Client: My target is a bacterial DUF1108 family protein: MYYKTDDVCQKIINVDGFDFRLRVKKRAYSVEIVVLDHEGNSIDGILVSDENDLYTALDILKQSIYEWIGY

The starting minibinder is: GKITIKTEDDLEEEREKLLEVLEEKIAEIKEDDDASAEELEQLINLAKFVIIILLLYDVFYEEGGEFEFDFDWDNFDFWDD

Computed backbone of the complex, before any changes:
């Protein structure tokens, strides 16, 4: 049996004057967190299947945002 | 439909809906007199999903501002599709 992916929630964040979207998706056995730019292009994404890995995943995505901006 | 989370009451309402999804799965397994290892694994995976989403709700709310919720928990079927 396979499972359809669905968006769960999202938050718009502003980093250094740029808007990004953190979008949370349900996957079959995990949560995918995707960062998108203001045009809806995916910058990065990470799968989290264990609650103990959530904050590390969020830190990785924040680093991807900084790299996108040019830091 | 899209729901915007602004207040702690909004957040608590969404938490209750998410926990109800888990409670319904538990009830389904209890009604199955001979729960299989696969059904138990599915429950564990659902519980992990629920915990991760609850933590994300806390993170999004504590960071300030508003966030959007666009998932129909009332018609949610973890295994459907």
């Amino acid at each position: 049996m396979y499972y359809k992916t669905d968006d769960v929630c999202q938050k718009i964040i502003n980093v250094d004057g740029f808007d990004f979207r953190l979008r949370v998706k349900k996957r079959a056995y995990s949560v995918e967190i995707v960062v998108l730019d203001h045009e809806g292009n995916s910058i990065d994404g990470i799968l989290v299947s264990d609650e103990n890995d959530l904050y590390t995943a969020l830190d990785i995505l924040k680093q991807s945002i900084y790299e996108w901006i040019g830091y | 439909g899209k729901i915007t989370i602004k207040t702690e009451d909004d957040l608590e309402e969404e938490r209750e809906k998410l926990l109800e999804v888990l409670e319904e799965k538990i009830a389904e397994i209890k009604e199955d007199d001979d729960a299989s290892a696969e059904e138990l694994e599915q429950l564990i995976n659902l519980a992990k999903f629920v915990i991760i989403i609850l933590l994300l709700y806390d993170v999004f709310y504590e960071e300030g501002g508003e966030f959007e919720f666009d998932f129909d928990w009332d018609n949610f079927d973890f295994w459907d599709d």

Where do they meet?

Consultant: The binder's second helix lies across a hydrophobic patch formed by target Leu22, Val24, Val31, Ile33, Leu54 and Leu58, with Asp50 and Glu51 at its rim. A binder strand pairs with target Val8 and Gln10, and the third helix reaches target Lys26. All structures and binding outcomes here are predictions, unsupported by experiment.

Client: Binder Asn45 touches target Tyr29, Leu56 sits on the patch, and Phe78 meets target Lys26. Do Asn45→Arg, Leu56→Ile and Phe78→Tyr compromise binding?

Consultant: Yes, predicted binding suffers greatly. No reliable pose emerges, so contacts cannot tell us which substitution is responsible. The start remains the current lead.

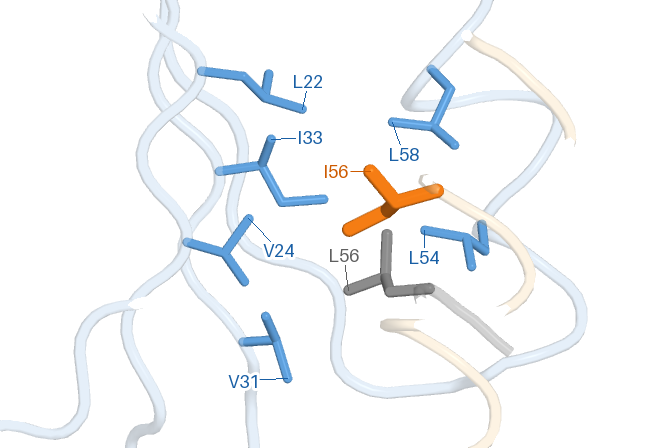
Leu56→Ile near target Val24, Ile33 and Leu54, with the old side chain gray, the new one orange and target residues blue. Throughout, dashed lines are the polar contacts of just the one model drawn; the text follows the consensus of the predictions, so the two can differ.

Client: Binder Ile52 nestles against target Val31 and Val48 through Glu51, while Phe67 and Phe76 touch target Lys11 and Lys26 respectively. Do Ile52→Arg, Phe67→Ile and Phe76→Lys disrupt association?

Consultant: Yes, modelled association is severely disrupted, and the binder's placement is uncertain. Charged arginine may suit the snug site around position 52 poorly.

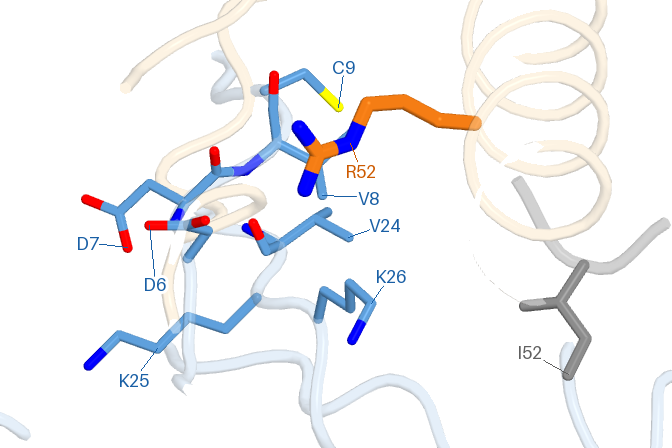
Ile52→Arg overlaid on the earlier pose, with target Val8, Val24 and Lys26.

Client: Binder Leu56 contacts target Val24, Ile33 and Leu54, Glu63 meets target Lys11, and Asp70 pairs with target Val8. Is the Leu56→Ile, Glu63→Met, Asp70→Asn design a stronger binder?

Consultant: No, it is predicted to be about equivalent and is not kept. Ile56 loses target Ile33, Met63 still touches the lysine, and Asn70 retains the backbone pairing while reaching target Tyr3. Small gains and losses may cancel.

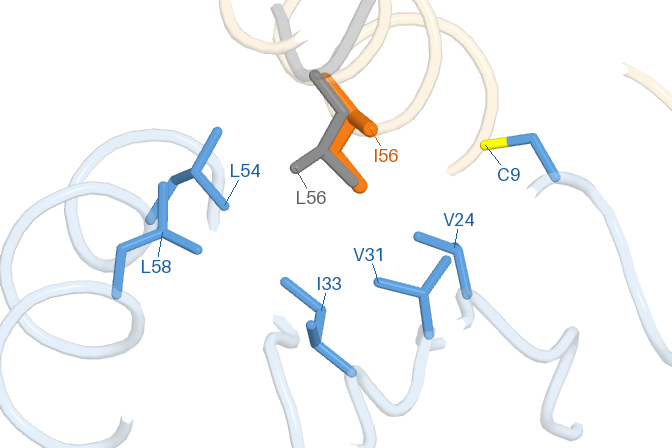
Leu56→Ile among target Val24, Ile33 and Leu54.

Client: Binder Ile53 touches target Val8 and Val31, Phe78 rests on target Lys26, and Trp79 has no lasting partner. Do Ile53→Met, Phe78→Ile and Trp79→Phe compromise binding?

Consultant: Yes, heavily, according to a prediction that offers no dependable complex. Both designs replacing Phe78 fare badly, hinting that its ring matters.

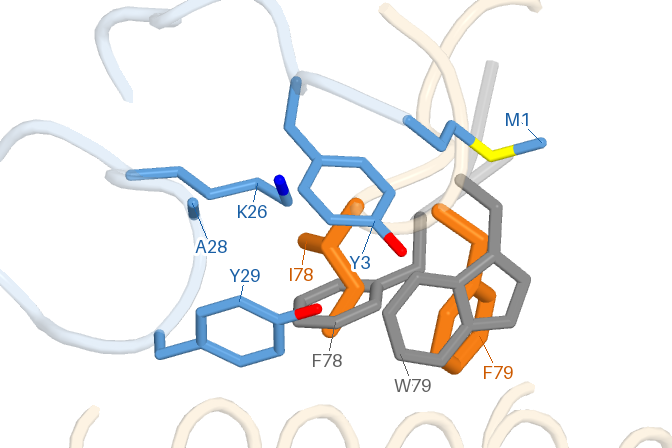
Phe78→Ile and Trp79→Phe overlaid on the earlier pose, near target Tyr3, Lys26 and Tyr29.

Client: Binder Ile52 sits against target Val31, Glu66 grazes target Lys11, and Glu68 hydrogen-bonds to target Gln10. Do Ile52→His, Glu66→Gly and Glu68→His disrupt association?

Consultant: Yes, computed association is far poorer, with no clear docking. A polar ring may be a poor replacement for Ile52, though the other substitutions could contribute.

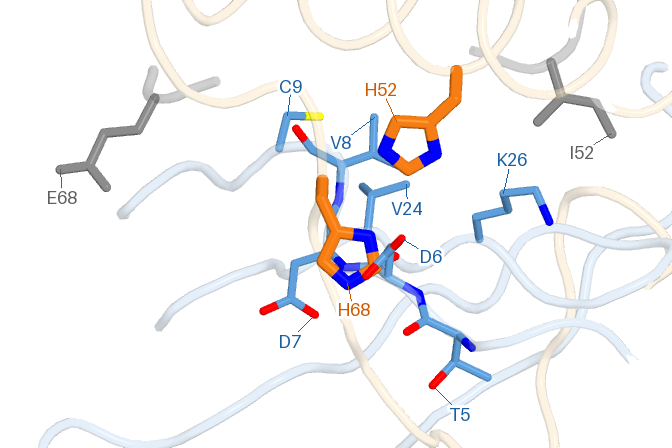
Ile52→His and Glu68→His overlaid on the earlier pose, with target Val8, Cys9 and Val24.

Client: Binder Asn45, Glu68 and Phe69 contact target Tyr29, Gln10 and Val8 respectively. Do Asn45→Arg, Glu68→Gln and Phe69→Met make a stronger binder?

Consultant: Yes, it is predicted to be stronger and becomes the current lead. Arg45 hydrogen-bonds to the backbone of target Ala28, Gln68 keeps the bonds to target Gln10, and Met69 only brushes the target strand. Binder Lys48 gains a salt bridge to target Glu51. The added polar contacts may explain the gain.

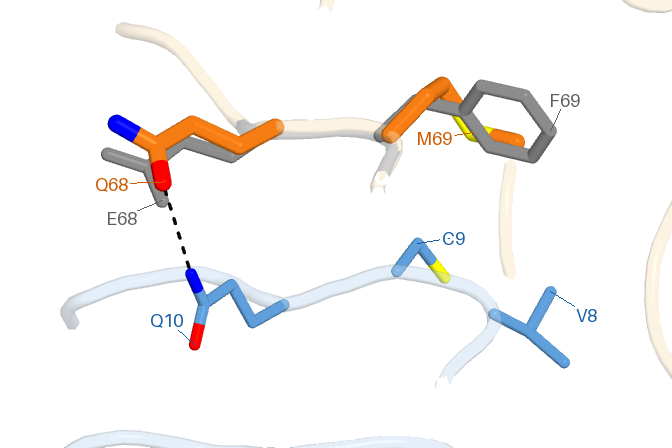
Glu68→Gln and Phe69→Met beside target Val8, Cys9 and Gln10.

Client: Binder Arg45 now bonds to target Ala28, Glu66's backbone bonds to target Lys11, and Phe60 lies among target Cys9, Gln10, Lys11, Leu22 and Val24. Do Arg45→Gln, Phe60→Met and Glu66→Met compromise binding relative to the current lead?

Consultant: Yes, predicted binding is weaker. Gln45 and Met66 lose those bonds, Met60 no longer reaches target Gln10 or Val24, and the bridge to target Glu51 disappears. Methionine probably fills the ring's space less fully.

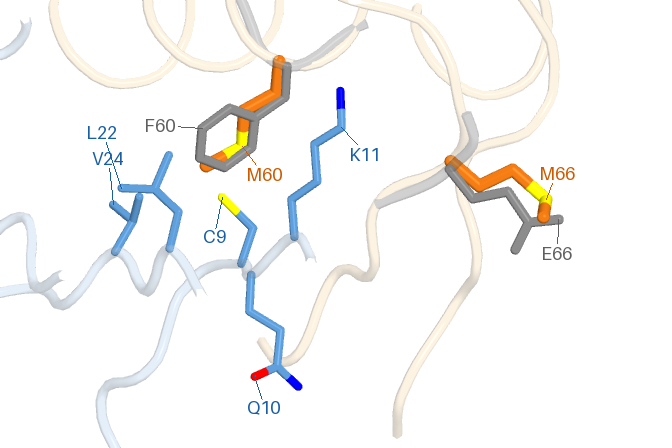
Phe60→Met and Glu66→Met with target Cys9, Lys11, Leu22 and Val24.

Client: Binder Lys48 forms salt bridges with target Asp50 and Glu51, Phe60 fills that same pocket, and Asp81 skims target Lys4. Do Lys48→Ile, Phe60→Thr and Asp81→Ser disrupt association?

Consultant: Yes, modelled association falls sharply, leaving no trustworthy pose. Removing both a charge pairing and a large hydrophobic side chain is a plausible cause.

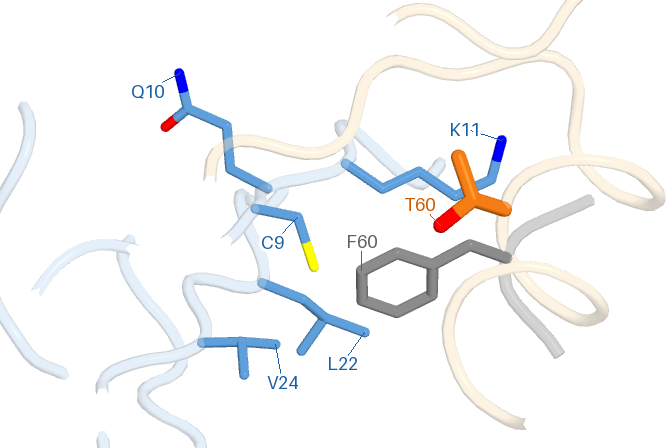
Phe60→Thr overlaid on the earlier pose, near target Cys9, Leu22 and Val24.

Client: Binder Leu55 touches target Leu54, Glu66 bonds to target Lys11, and Asp81 grazes target Lys4. Is the Leu55→Phe, Glu66→Lys, Asp81→Phe design stronger?

Consultant: No, it is predicted to be far weaker, with its position unresolved. Phe55 might crowd the target helix, and Lys66 might repel target Lys11.

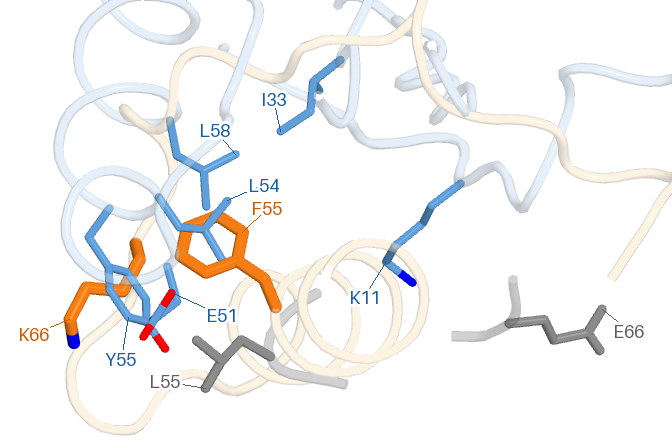
Leu55→Phe and Glu66→Lys overlaid on the earlier pose, with target Lys11, Leu54 and Tyr55.

Client: Binder Arg45 meets target Ala28 and Tyr29, while Ile52 and Phe60 cover the patch. Do Arg45→Val, Ile52→Ser and Phe60→Leu compromise binding?

Consultant: Yes, expected binding drops steeply, and no convincing arrangement appears. All three side chains shrink, probably leaving too little surface against the target.

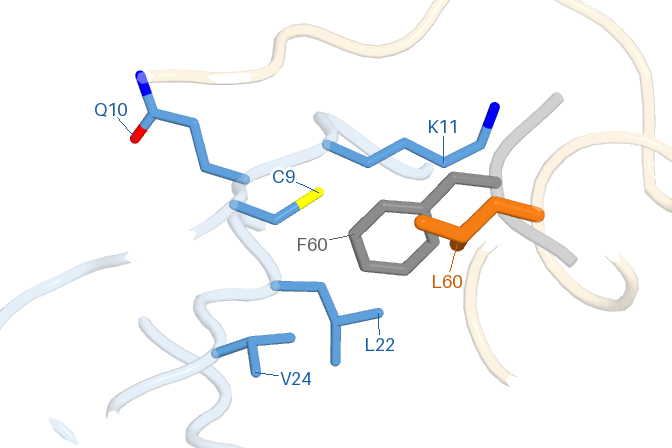
Phe60→Leu with target Cys9, Lys11, Leu22 and Val24.

Client: Binder Leu55 leans on target Leu54, Gly64's backbone bonds to target Lys11, and Met69 brushes target Val8 and Cys9. Do Leu55→Met, Gly64→Tyr and Met69→Asp disrupt association?

Consultant: Yes, predicted association is badly disrupted. Met55 adds target Glu51 and Tyr55, but Tyr64 loses the backbone bond, and binder Gln68 loses a hydrogen bond to target Gln10. The loop may need glycine's flexibility, and Asp69 puts charge beside nonpolar residues.

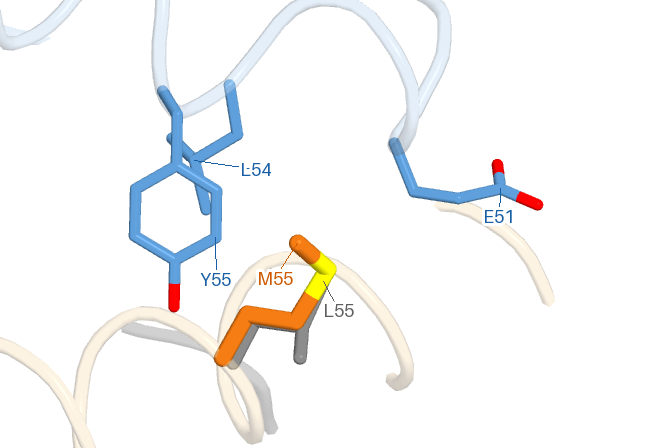
Leu55→Met against target Glu51, Leu54 and Tyr55.

Client: Binder Lys48 pairs with the acidic rim, Phe76 rests on target Lys26, and Asp80 skims target Lys4 and Lys26. Do Lys48→Tyr, Phe76→Gln and Asp80→Gln make a stronger binder?

Consultant: No, a much weaker one in the prediction. The pose changes, with Tyr48 touching target Lys26 and hydrogen-bonding to target Glu51, and neither glutamine holding a contact. The lost salt bridges may have helped orient the helix.

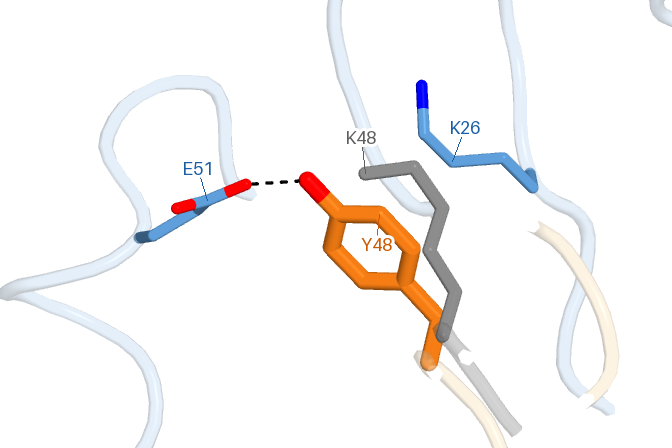
Lys48→Tyr with target Lys26 and Glu51, the earlier binder overlaid on this design's pose.

Client: Binder Tyr57 grazes target Cys9, Phe60 occupies its pocket, and Phe76 touches target Lys26. Do Tyr57→Met, Phe60→Tyr and Phe76→Leu compromise binding?

Consultant: Yes, computed binding is far worse, without a credible pose. The pocket may have no room or polar partner for Tyr60's hydroxyl, though that substitution is not isolated.

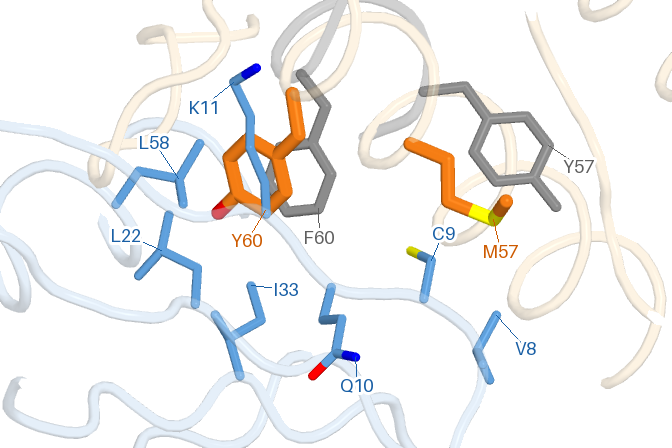
Phe60→Tyr and Tyr57→Met overlaid on the earlier pose, near target Cys9, Lys11 and Leu22.

Client: Binder Leu56 sits on the patch, Tyr57 brushes target Cys9, and Asp70 pairs with target Val8, close to target Asp7. Do Leu56→Ile, Tyr57→Met and Asp70→Asn disrupt association?

Consultant: No, predicted association is promoted, making this the current lead. Ile56 keeps the patch contacts, Met57 has no steady partner, and Asn70 preserves the pairing. Relief of repulsion from target Asp7 may help. However, Ile56 and Asn70 bring no gain alongside Met63 in the starting binder, so context seems to matter.

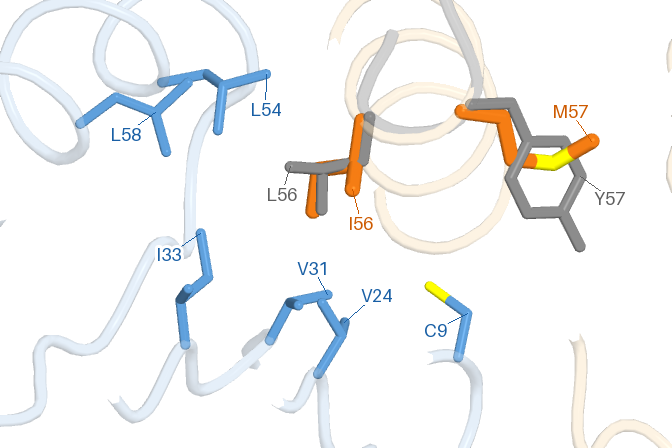
Leu56→Ile and Tyr57→Met with target Cys9, Val24, Ile33 and Leu54.

Client: Binder Val59 touches target Tyr55 and Leu58, Phe76 meets target Lys26, and Asp81 now has no stable contact. Is the Val59→Ile, Phe76→Pro, Asp81→Asn design stronger?

Consultant: Yes, it is modelled as stronger, and all three substitutions carry forward. Ile59 also reaches target Leu54. Pro76 gives up target Lys26, but Asn81's backbone bonds to it, and binder Phe78 gains target Val8. Fuller packing and a resettled tail may both contribute.

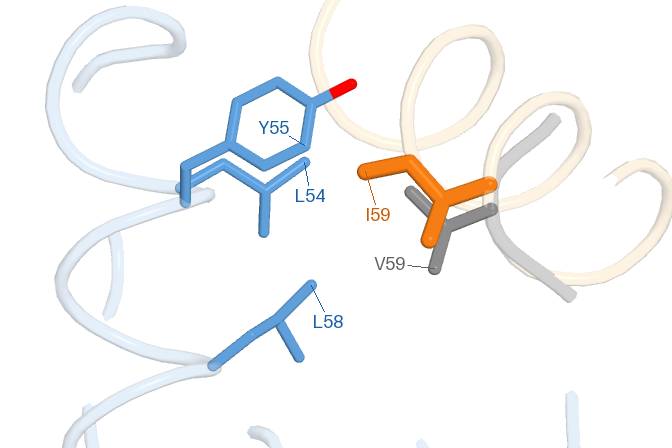
Val59→Ile against target Leu54, Tyr55 and Leu58.

Client: Binder Glu41 skims target Tyr29, Ile51 touches target Glu51, and Phe60 fills its pocket. Do Glu41→Lys, Ile51→Pro and Phe60→Val compromise binding?

Consultant: Yes, the predicted loss is large. Val60 loses target Cys9, Leu22 and Val24, Lys41 and Pro51 make only glancing contacts, and the bridge to target Asp50 goes. Valine probably underfills the pocket, while proline may distort the helix.

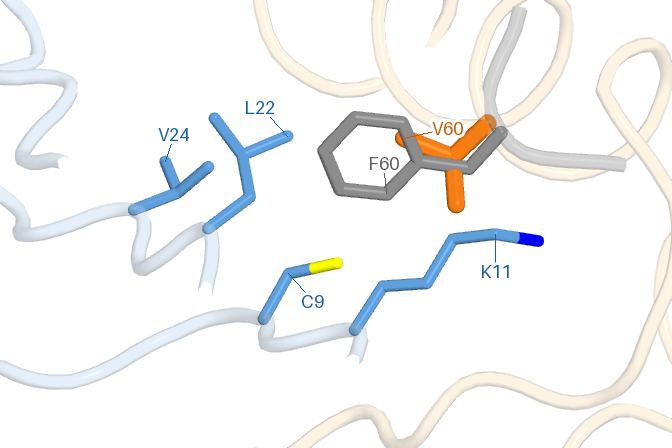
Phe60→Val with target Cys9, Lys11, Leu22 and Val24.

Client: Binder Ile53 contacts target Val31, Gln68 bonds to target Gln10, and Phe78 lies against target Val8 and Lys26. Do Ile53→Leu, Gln68→Asn and Phe78→Gln disrupt association?

Consultant: Yes, computed association is much poorer. Leu53 shifts to target Val8. Asn68 touches target Tyr3 but keeps only the backbone pairing with target Gln10, and Gln78 retains its backbone bond without the ring's packing. Backbone bonds alone appear insufficient here.

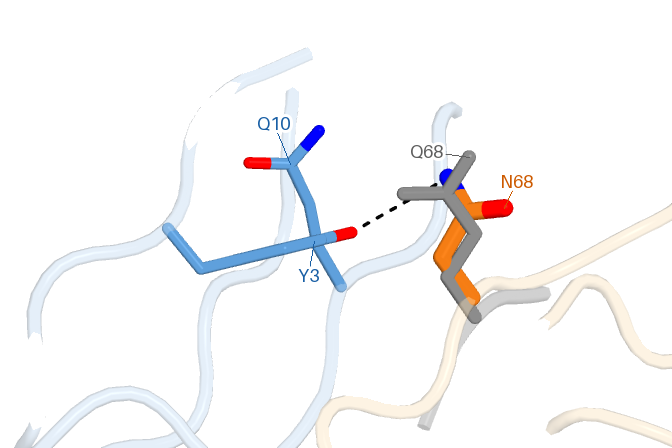
Gln68→Asn beside target Tyr3 and Gln10.

Client: Which design is best overall?

Consultant: The one combining Asn45→Arg, Leu56→Ile, Tyr57→Met, Val59→Ile, Glu68→Gln, Phe69→Met, Asp70→Asn, Phe76→Pro and Asp81→Asn. Its interface is confidently modelled, and its predicted binding is far better than the start's: GKITIKTEDDLEEEREKLLEVLEEKIAEIKEDDDASAEELEQLIRLAKFVIIILLIMDIFYEEGGEFQMNFDWDNPDFWDN

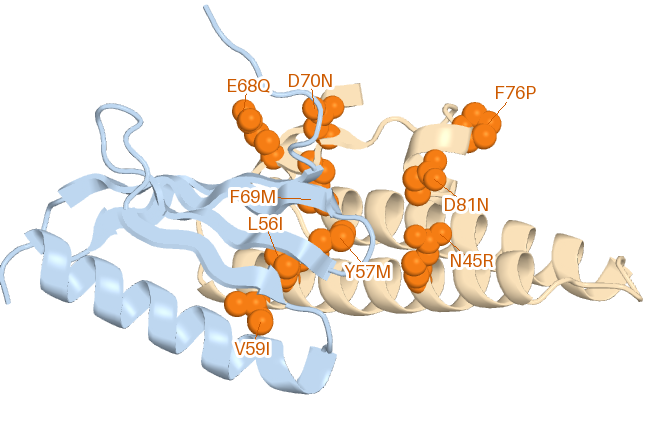
The whole final complex, with the target pale blue, the binder pale orange and side chains differing from the start as orange spheres.

Client: What does this target want from a binder?

Consultant: The predictions favor a helix with a closely fitting hydrophobic face: aliphatic side chains at binder positions 52, 53, 55, 56 and 59, and phenylalanine at 60 against target Leu22 and Val24. Around that face, they favor binder Lys48 opposite the acidic rim, Arg45 over target Tyr29, Gly64 beside target Lys11 and Phe78 on target Lys26. The pairing strand does well with neutral amides, binder Gln68 and Asn70.

They disfavor polar residues at binder position 52, replacing Lys48, Phe60 or Phe78, proline within the main helix, and charge at 69. Even tyrosine for either phenylalanine appears only in much poorer designs. Because the substitutions come in groups, these preferences are inferences, best supported at binder positions 52, 60 and 78.